# Designing a minibinder for Trichinella PSF2

The target is the probable DNA replication complex GINS protein PSF2 from Trichinella.

Target sequence: MEIEEAEFLAEKQIIEMLPNFKAPVLNLMTVTVGPFNPGVVTKAPLWLALLLCEQNRCRILPPSWLNVESLTEIRSAERAAPIFTKLPNPCFFEISTIILQKFSIEVPNADAVKALFHDILDIRMAKLDSSISAFFGSGSAHAVVNNLTSFEIIRIRSFLSDSLSRLNTLEMSANVNPFTVASASTSTSSTN

Starting binder sequence: SFRRIAERFLRSLVGEGLISEEEARMAFFDFMSLFEFLLQMNPEEESERTMREVEARMRRHLQ

Backbone model:
Amino acid sequence: MEIEEAEFLAEKQIIEMLPNFKAPVLNLMTVTVGPFNPGVVTKAPLWLALLLCEQNRCRILPPSWLNVESLTEIRSAERAAPIFTKLPNPCFFEISTIILQKFSIEVPNADAVKALFHDILDIRMAKLDSSISAFFGSGSAHAVVNNLTSFEIIRIRSFLSDSLSRLNTLEMSANVNPFTVASASTSTSSTN
Amino acid sequence: SFRRIAERFLRSLVGEGLISEEEARMAFFDFMSLFEFLLQMNPEEESERTMREVEARMRRHLQ
Repeated sequence: MEIEEAEFLAEKQIIEMLPNFKAPVLNLMTVTVGPFNPGVVTKAPLWLALLLCEQNRCRILPPSWLNVESLTEIRSAERAAPIFTKLPNPCFFEISTIILQKFSIEVPNADAVKALFHDILDIRMAKLDSSISAFFGSGSAHAVVNNLTSFEIIRIRSFLSDSLSRLNTLEMSANVNPFTVASASTSTSSTN
Repeated sequence: SFRRIAERFLRSLVGEGLISEEEARMAFFDFMSLFEFLLQMNPEEESERTMREVEARMRRHLQ
């Protein structure tokens, strides 16, 4: 996953930052941020925190779940579960990629956290690949789509778009039953 | 001025059907609020650099 793509996908997610300045509340139509005080943890959308970091006006802090203890528990739960577990953020992979690539100095034991993150990613990708294979191997397969993150939904949408295009001439008579996915999860009409 | 540039940019997006009139009005409010916030925080910074950063953020957000 490219860093710029991760920043775009996770841009509205709330993260914590440490400002080095004092300012009153910033009132936007969709979000209110601040007030800002030097050294006081402030919650902000990722896009704003990144903008302020680029101006050297804040430090971005890792999420409370991006540490060895939390990721060890997440990895264990994901390994044990036959289906997708609920991850602590819908942009879990995007936020982790950004923090570990650009702000690793803010992450205690960053190398250990990176290893745990990659383990979790590998387990999730293997489950995702298995679910996709089961769907195409049987038209009646009930793929579990609960607890998918933004990154995983985008990956499924790409596979479905390619598969539907390749099946176009044959699929008109086939009994392929696509995932029963809420309309908020994917937009199959936008992929054509 | 910056206000005029923001209005022209958002009006072109509405004219192209990329955003609605309401979305443009909301974006204009946030655009102006963010610009004033950044200028107050970095008074020595050139307004052109600040404007380009806000425009880039808005362009990415609205697409």

All structures and outcomes here are computer predictions, and none has been measured in the laboratory.

## Helix 2 and the loop that follows

Round 1 makes the substitution D30L in the binder's second helix, and predicted affinity decreases. Asp30 rests against the target's Leu28 and Met29 and hydrogen bonds to the Met29 backbone. Leucine might seem to suit such greasy neighbours, but its side chain cannot form that bond, and the variant has no reliable pose. Asp30 stays.

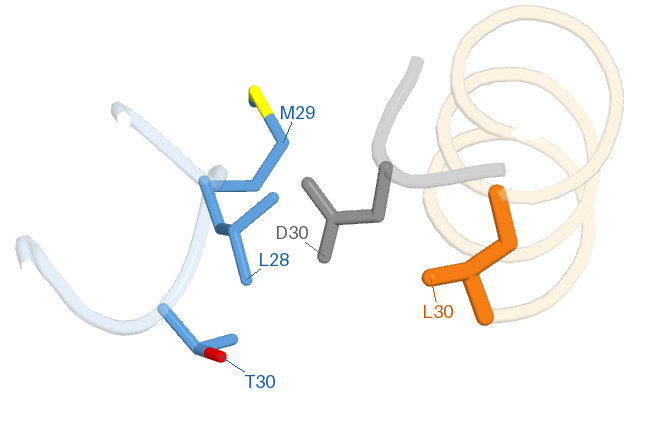
D30L overlaid on the earlier pose, with the old side chain in gray, the new one in orange and the target's Leu28, Met29 and Thr30 in blue. These views use one predicted model apiece and draw its polar contacts as dashes; the discussion ignores those that don't recur across predictions.

Round 2 tries F37E, also in helix 2, and gives a poorer predicted binder. Phe37 sits in a hydrophobic patch formed by the target's Phe21, Ala23, Leu26 and Phe36. The glutamate variant cannot be placed with confidence, probably because burying a charge among nonpolar groups is costly. The starting design remains the running best.

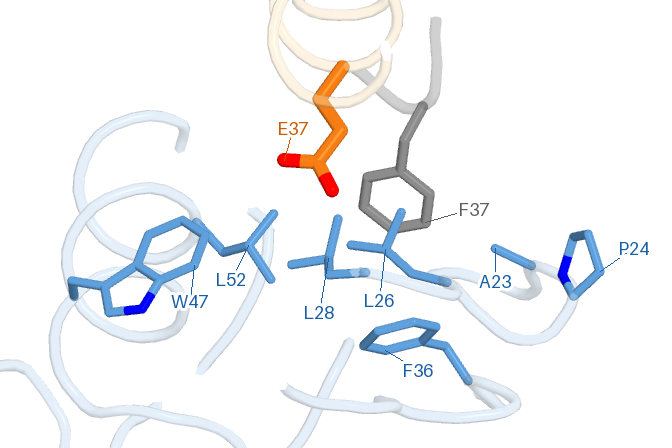
F37E overlaid on the earlier pose, near the target's Ala23, Leu26 and Phe36.

With F29H in round 3, predicted affinity is essentially unchanged. The binder's Phe29 lies against the target's Leu28 and Met29, whereas histidine only grazes Asn27. The contacts do not explain why losing that packing costs so little. The substitution is not kept.

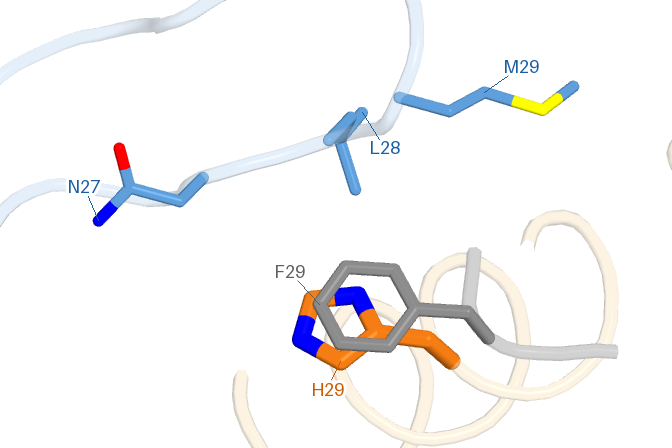
F29H beside the target's Asn27, Leu28 and Met29.

Round 4 introduces N42Y in the loop after helix 2, and predicted affinity increases sharply. Asn42 hydrogen bonds to the target's Gln55. Tyrosine keeps a bond to that residue and adds packing against both Gln55 and the target's Arg57, so the gain plausibly comes from pairing a polar tip with a broad ring.

Contacts shift elsewhere too. The binder's Ser33 now bonds to the backbone of the target's Asn27, and its Thr50 packs against Leu51 and bonds to Gln55. Meanwhile, the binder's Leu38 leaves Leu51, its Met41 loses a backbone bond to the target's Arg57, and its Glu53 loses a bond to Gln55. This variant becomes the running best.

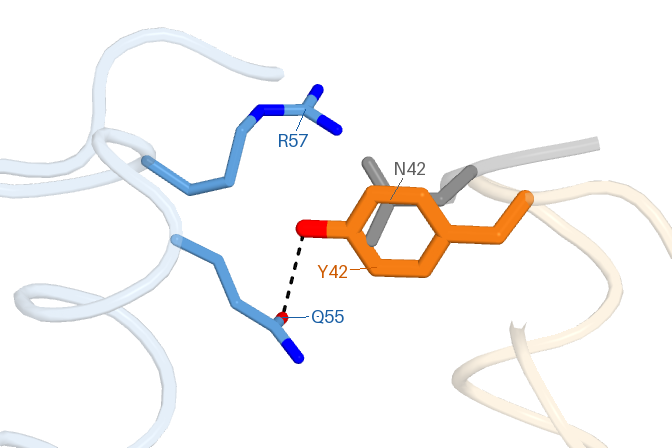
N42Y with the target's Gln55 and Arg57.

## Helix 3 and the middle of helix 2

In round 5, H61R in helix 3 yields a better predicted binder. His61 packs against the target's Phe8. Arginine preserves that contact and also reaches Glu11, packing against it and forming a salt bridge. A long, positively charged side chain seems well matched to an aromatic ring with an acid beside it. Arg61 joins Tyr42 in the running best.

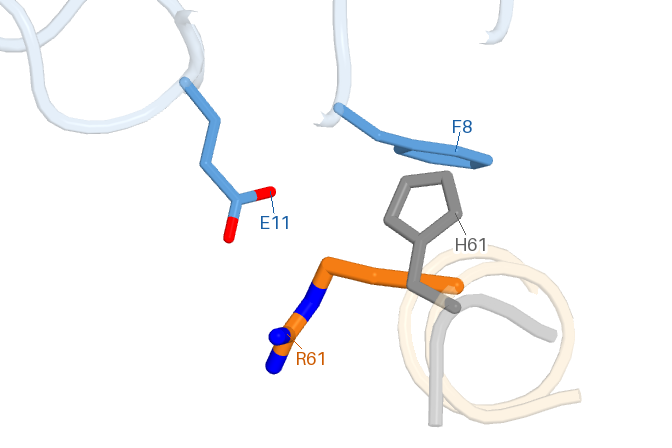
H61R with the target's Phe8 and Glu11.

Round 6 combines F37L and R57T, and predicted affinity decreases steeply. Leu37 still touches the target's Leu26 and Phe36, but no longer Phe21 or Ala23. The binder's Arg57 forms a salt bridge with the target's Glu54 in the running best, while threonine finds no lasting partner. The binder's Thr50 also comes away from Leu51. The loss cannot be assigned to either substitution alone, and both are dropped.

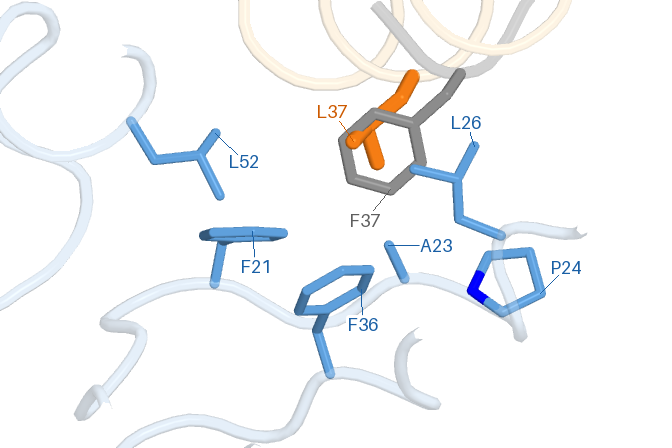
F37L amid the target's Phe21, Ala23, Leu26 and Phe36.

## The end of helix 2

Round 7 tests Q40L, which leaves predicted affinity about where it was. Glutamine and leucine both pack against the target's Pro24, so the more hydrophobic side chain finds no new partner. The running best keeps Gln40.

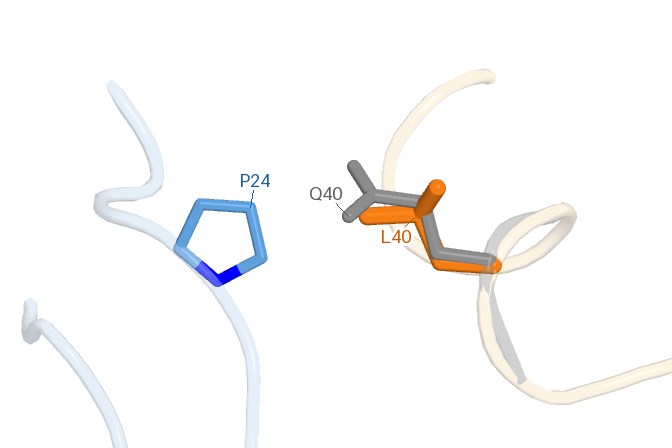
Q40L next to the target's Pro24.

Round 8 tries Q40F, and the result is a poorer predicted binder. Phenylalanine retains the contact with the target's Pro24 and adds one with Ala23. The bulky ring may fit less comfortably than glutamine or leucine, though the contacts themselves show no cause. Touching more of the target is no guarantee of improvement, and the variant is set aside.

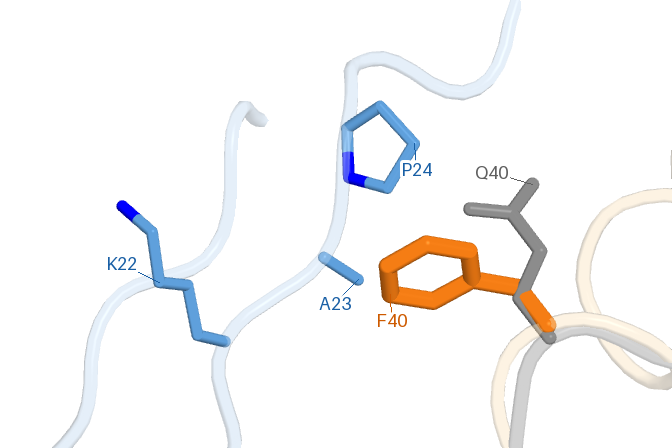
Q40F beside the target's Lys22, Ala23 and Pro24.

M41R, in round 9, makes a much poorer predicted binder. The binder's Met41 packs against the target's Phe21 and Arg57, and with arginine in its place no dependable pose emerges. The substitution would put a positive charge beside both a hydrophobic patch and another arginine, and either could be unfavorable. Met41 is retained.

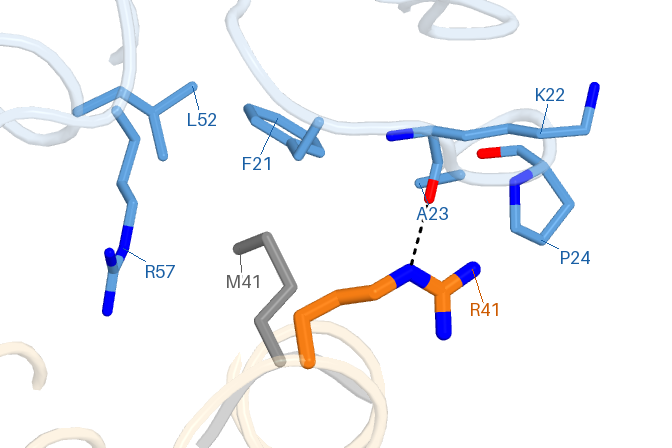
M41R near the target's Phe21, Leu52 and Arg57.

## Position 29, the loop and helix 3

Round 10 makes F29I, and predicted affinity decreases greatly. Where Phe29 covers the target's Leu28 and Met29, isoleucine reaches only Met29, and the binder's Ser33 loses its bond to the Asn27 backbone. Histidine was tolerated in the starting design despite little contact, so a flat ring may matter more here than hydrophobicity. Phe29 stays.

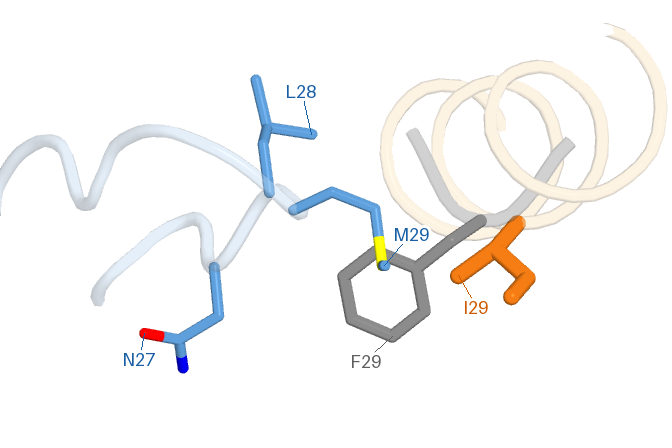
F29I by the target's Asn27, Leu28 and Met29.

Round 11 pairs F29S with Y42W, producing a poorer predicted binder. Ser29 gives up the target's Leu28 and only brushes Met29, and the bond from the binder's Ser33 to Asn27 again disappears. In the loop, Tyr42 both packs against and hydrogen bonds to the target's Gln55 and Arg57 in the running best. Tryptophan keeps the packing and extends it to Leu52, but makes neither bond. Either substitution could be responsible, and neither is carried forward.

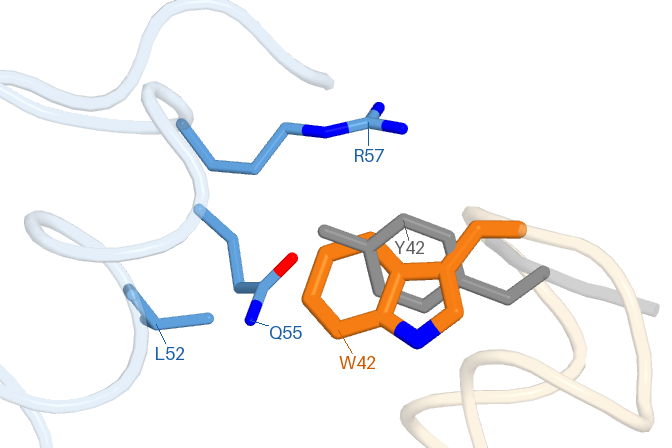
Y42W with the target's Leu52, Gln55 and Arg57.

In round 12, R57M in helix 3 brings a large decrease in predicted affinity. The binder trades its salt bridge with the target's Glu54 for methionine packing against Trp47. Other contacts rearrange: the binder's Thr50 and Val54 leave Leu51, and its Arg61 moves from Phe8 to Trp47. Bonds return from the binder's Met41 backbone to the target's Arg57 and from its Glu53 to Gln55, evidently without compensating.

Both variants lacking the binder's Arg57 fare badly, which suggests that its charge helps position helix 3. The arginine is kept.

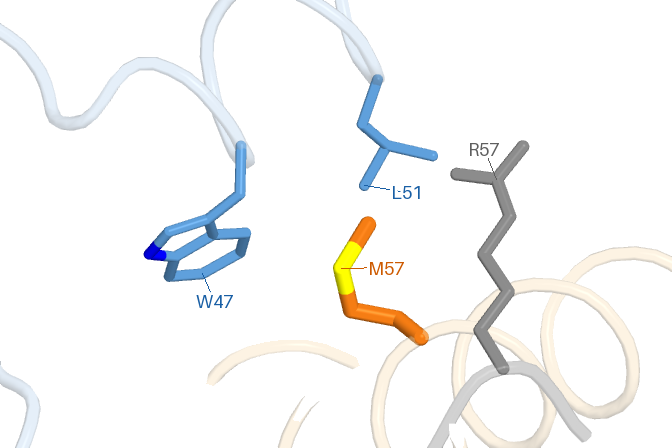
R57M near the target's Trp47 and Leu51, with the old binder overlaid on the new pose.

## Along helix 2 and into helix 3

Round 13 tries D30F and gives a far poorer predicted binder. The ring cannot reproduce the hydrogen bond from Asp30 to the target's Met29 backbone, and no trustworthy pose is found. As with leucine, a nonpolar surface appears to be no substitute for that bond. The running best is unchanged.

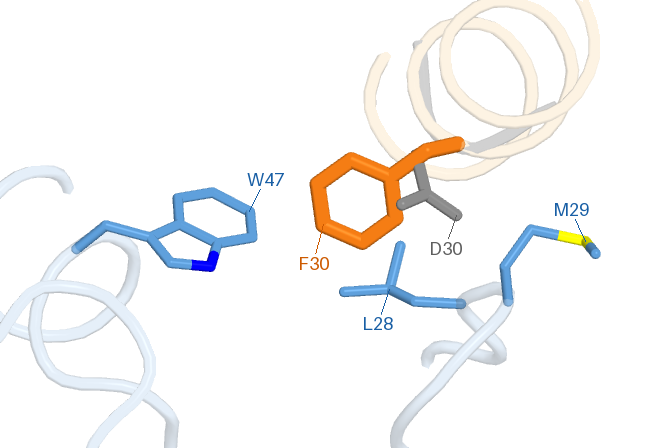
D30F overlaid on the earlier pose, near the target's Leu28, Met29 and Trp47.

Predicted affinity holds steady with F29Y in round 14. Tyrosine packs against the target's Leu28 and Met29 just as phenylalanine does, and its hydroxyl adds no new bond. This fits a preference for a ring at position 29, but the substitution offers no advantage and is not adopted.

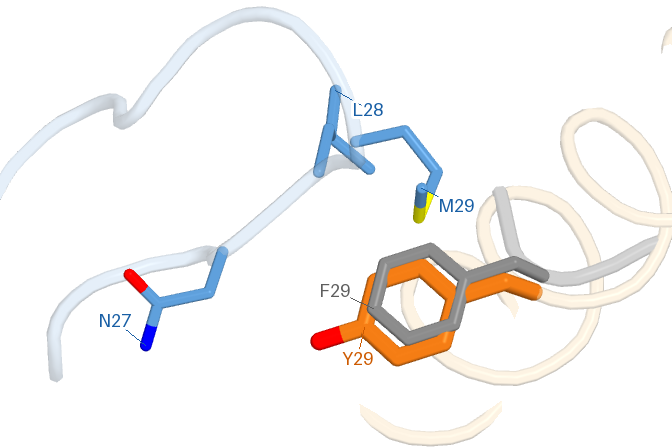
F29Y alongside the target's Asn27, Leu28 and Met29.

Round 15 makes F37Q, and predicted affinity decreases sharply. With Phe37 gone from the patch of target residues Phe21, Ala23, Leu26 and Phe36, the binder has no convincing placement. Glutamine is neutral, so the charge of glutamate was probably not the whole problem in round 2. The site seems to need a large nonpolar side chain, and Phe37 remains.

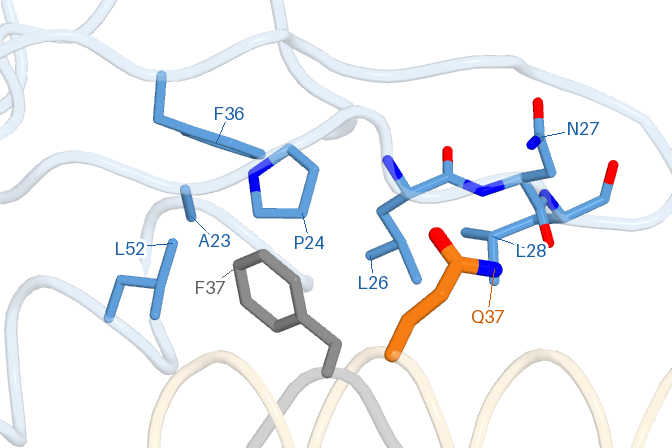
F37Q overlaid on the earlier pose, near the target's Ala23, Leu26 and Phe36.

Round 16 combines Q40L with E53K, and predicted affinity increases. Leu40 packs against the target's Pro24, as glutamine does. In helix 3, Glu53 has no persistent target contact in the running best, and lysine makes only a glancing one with Gln55.

Q40L alone made no real difference on the same background, which points to E53K or to the combination. The contacts offer little explanation. One possibility is electrostatic, since the binder's Glu53 lay near the target's Glu54 in the starting design and lysine would remove any remaining repulsion. Both substitutions enter the running best.

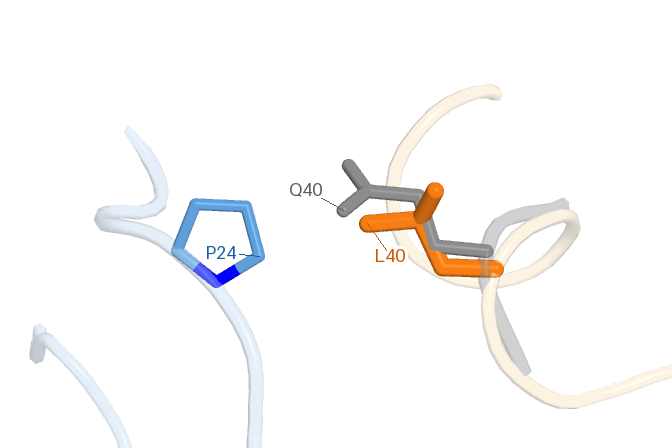
Q40L against the target's Pro24.

With D30Q in round 17, the design becomes a much poorer predicted binder. Asp30's packing and its bond to the target's Met29 backbone give way to a complex with no well-defined pose. Glutamine can form hydrogen bonds, so polarity alone is not enough. Taken with leucine and phenylalanine, this suggests that the site needs aspartate's short reach, its charge, or both. The substitution is dropped.

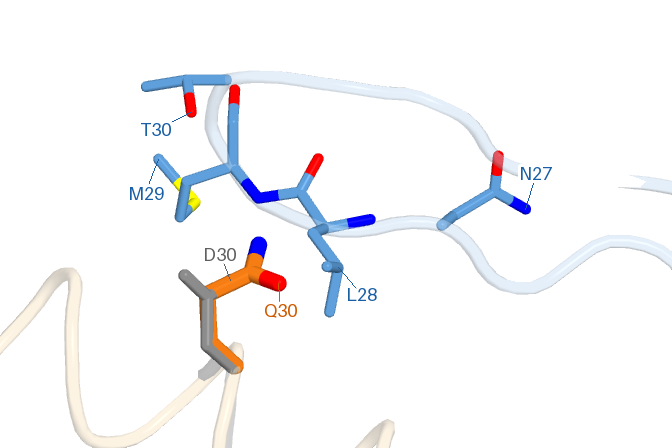
D30Q overlaid on the earlier pose, near the target's Asn27, Leu28, Met29 and Thr30.

## The complete interface

The best design overall comes from round 16 and carries Q40L, N42Y, E53K and H61R. It is a far better predicted binder than the starting design, and its interface is modelled with confidence.

Final binder sequence: SFRRIAERFLRSLVGEGLISEEEARMAFFDFMSLFEFLLLMYPEEESERTMRKVEARMRRRLQ

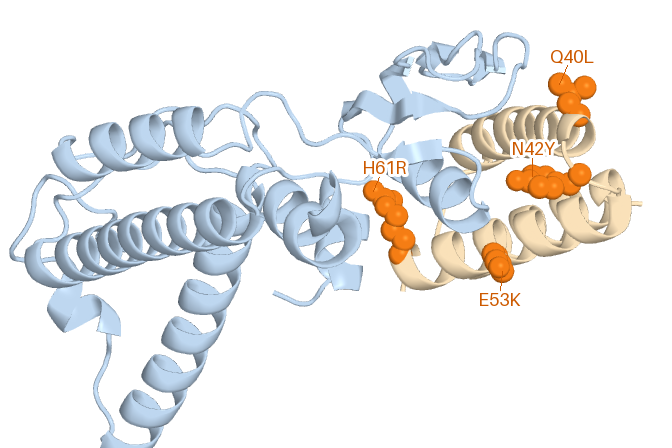
The whole final complex, with the target in pale blue, the binder in pale orange and the side chains that differ from the start as orange spheres.

Along helix 2, the predictions favor aspartate at position 30, bonded to the target's Met29 backbone, and an aromatic ring at 29. Phenylalanine at 37 and methionine at 41 suit the hydrophobic patch around the target's Phe21, while position 40 accepts leucine or glutamine beside Pro24. In the loop, tyrosine at 42, lying against the target's Gln55 and Arg57, gives the largest predicted gain. The binder's Met26, Ser33, Leu34, Thr50 and Val54 also contribute contacts, but were not varied.

On helix 3, the predictions favor positive charge. In the final model, the binder's Arg57 bonds to the backbone of the target's Glu7 and, like Arg61, packs against Phe8 and forms a salt bridge with Glu11. The binder's untested Arg60 pairs with Glu4. Lysine at 53 appears helpful, although it was tried only together with Leu40.

The predictions argue against replacing Asp30 or the binder's Arg57, and against a polar side chain at 37, arginine at 41, isoleucine at 29 or phenylalanine at 40.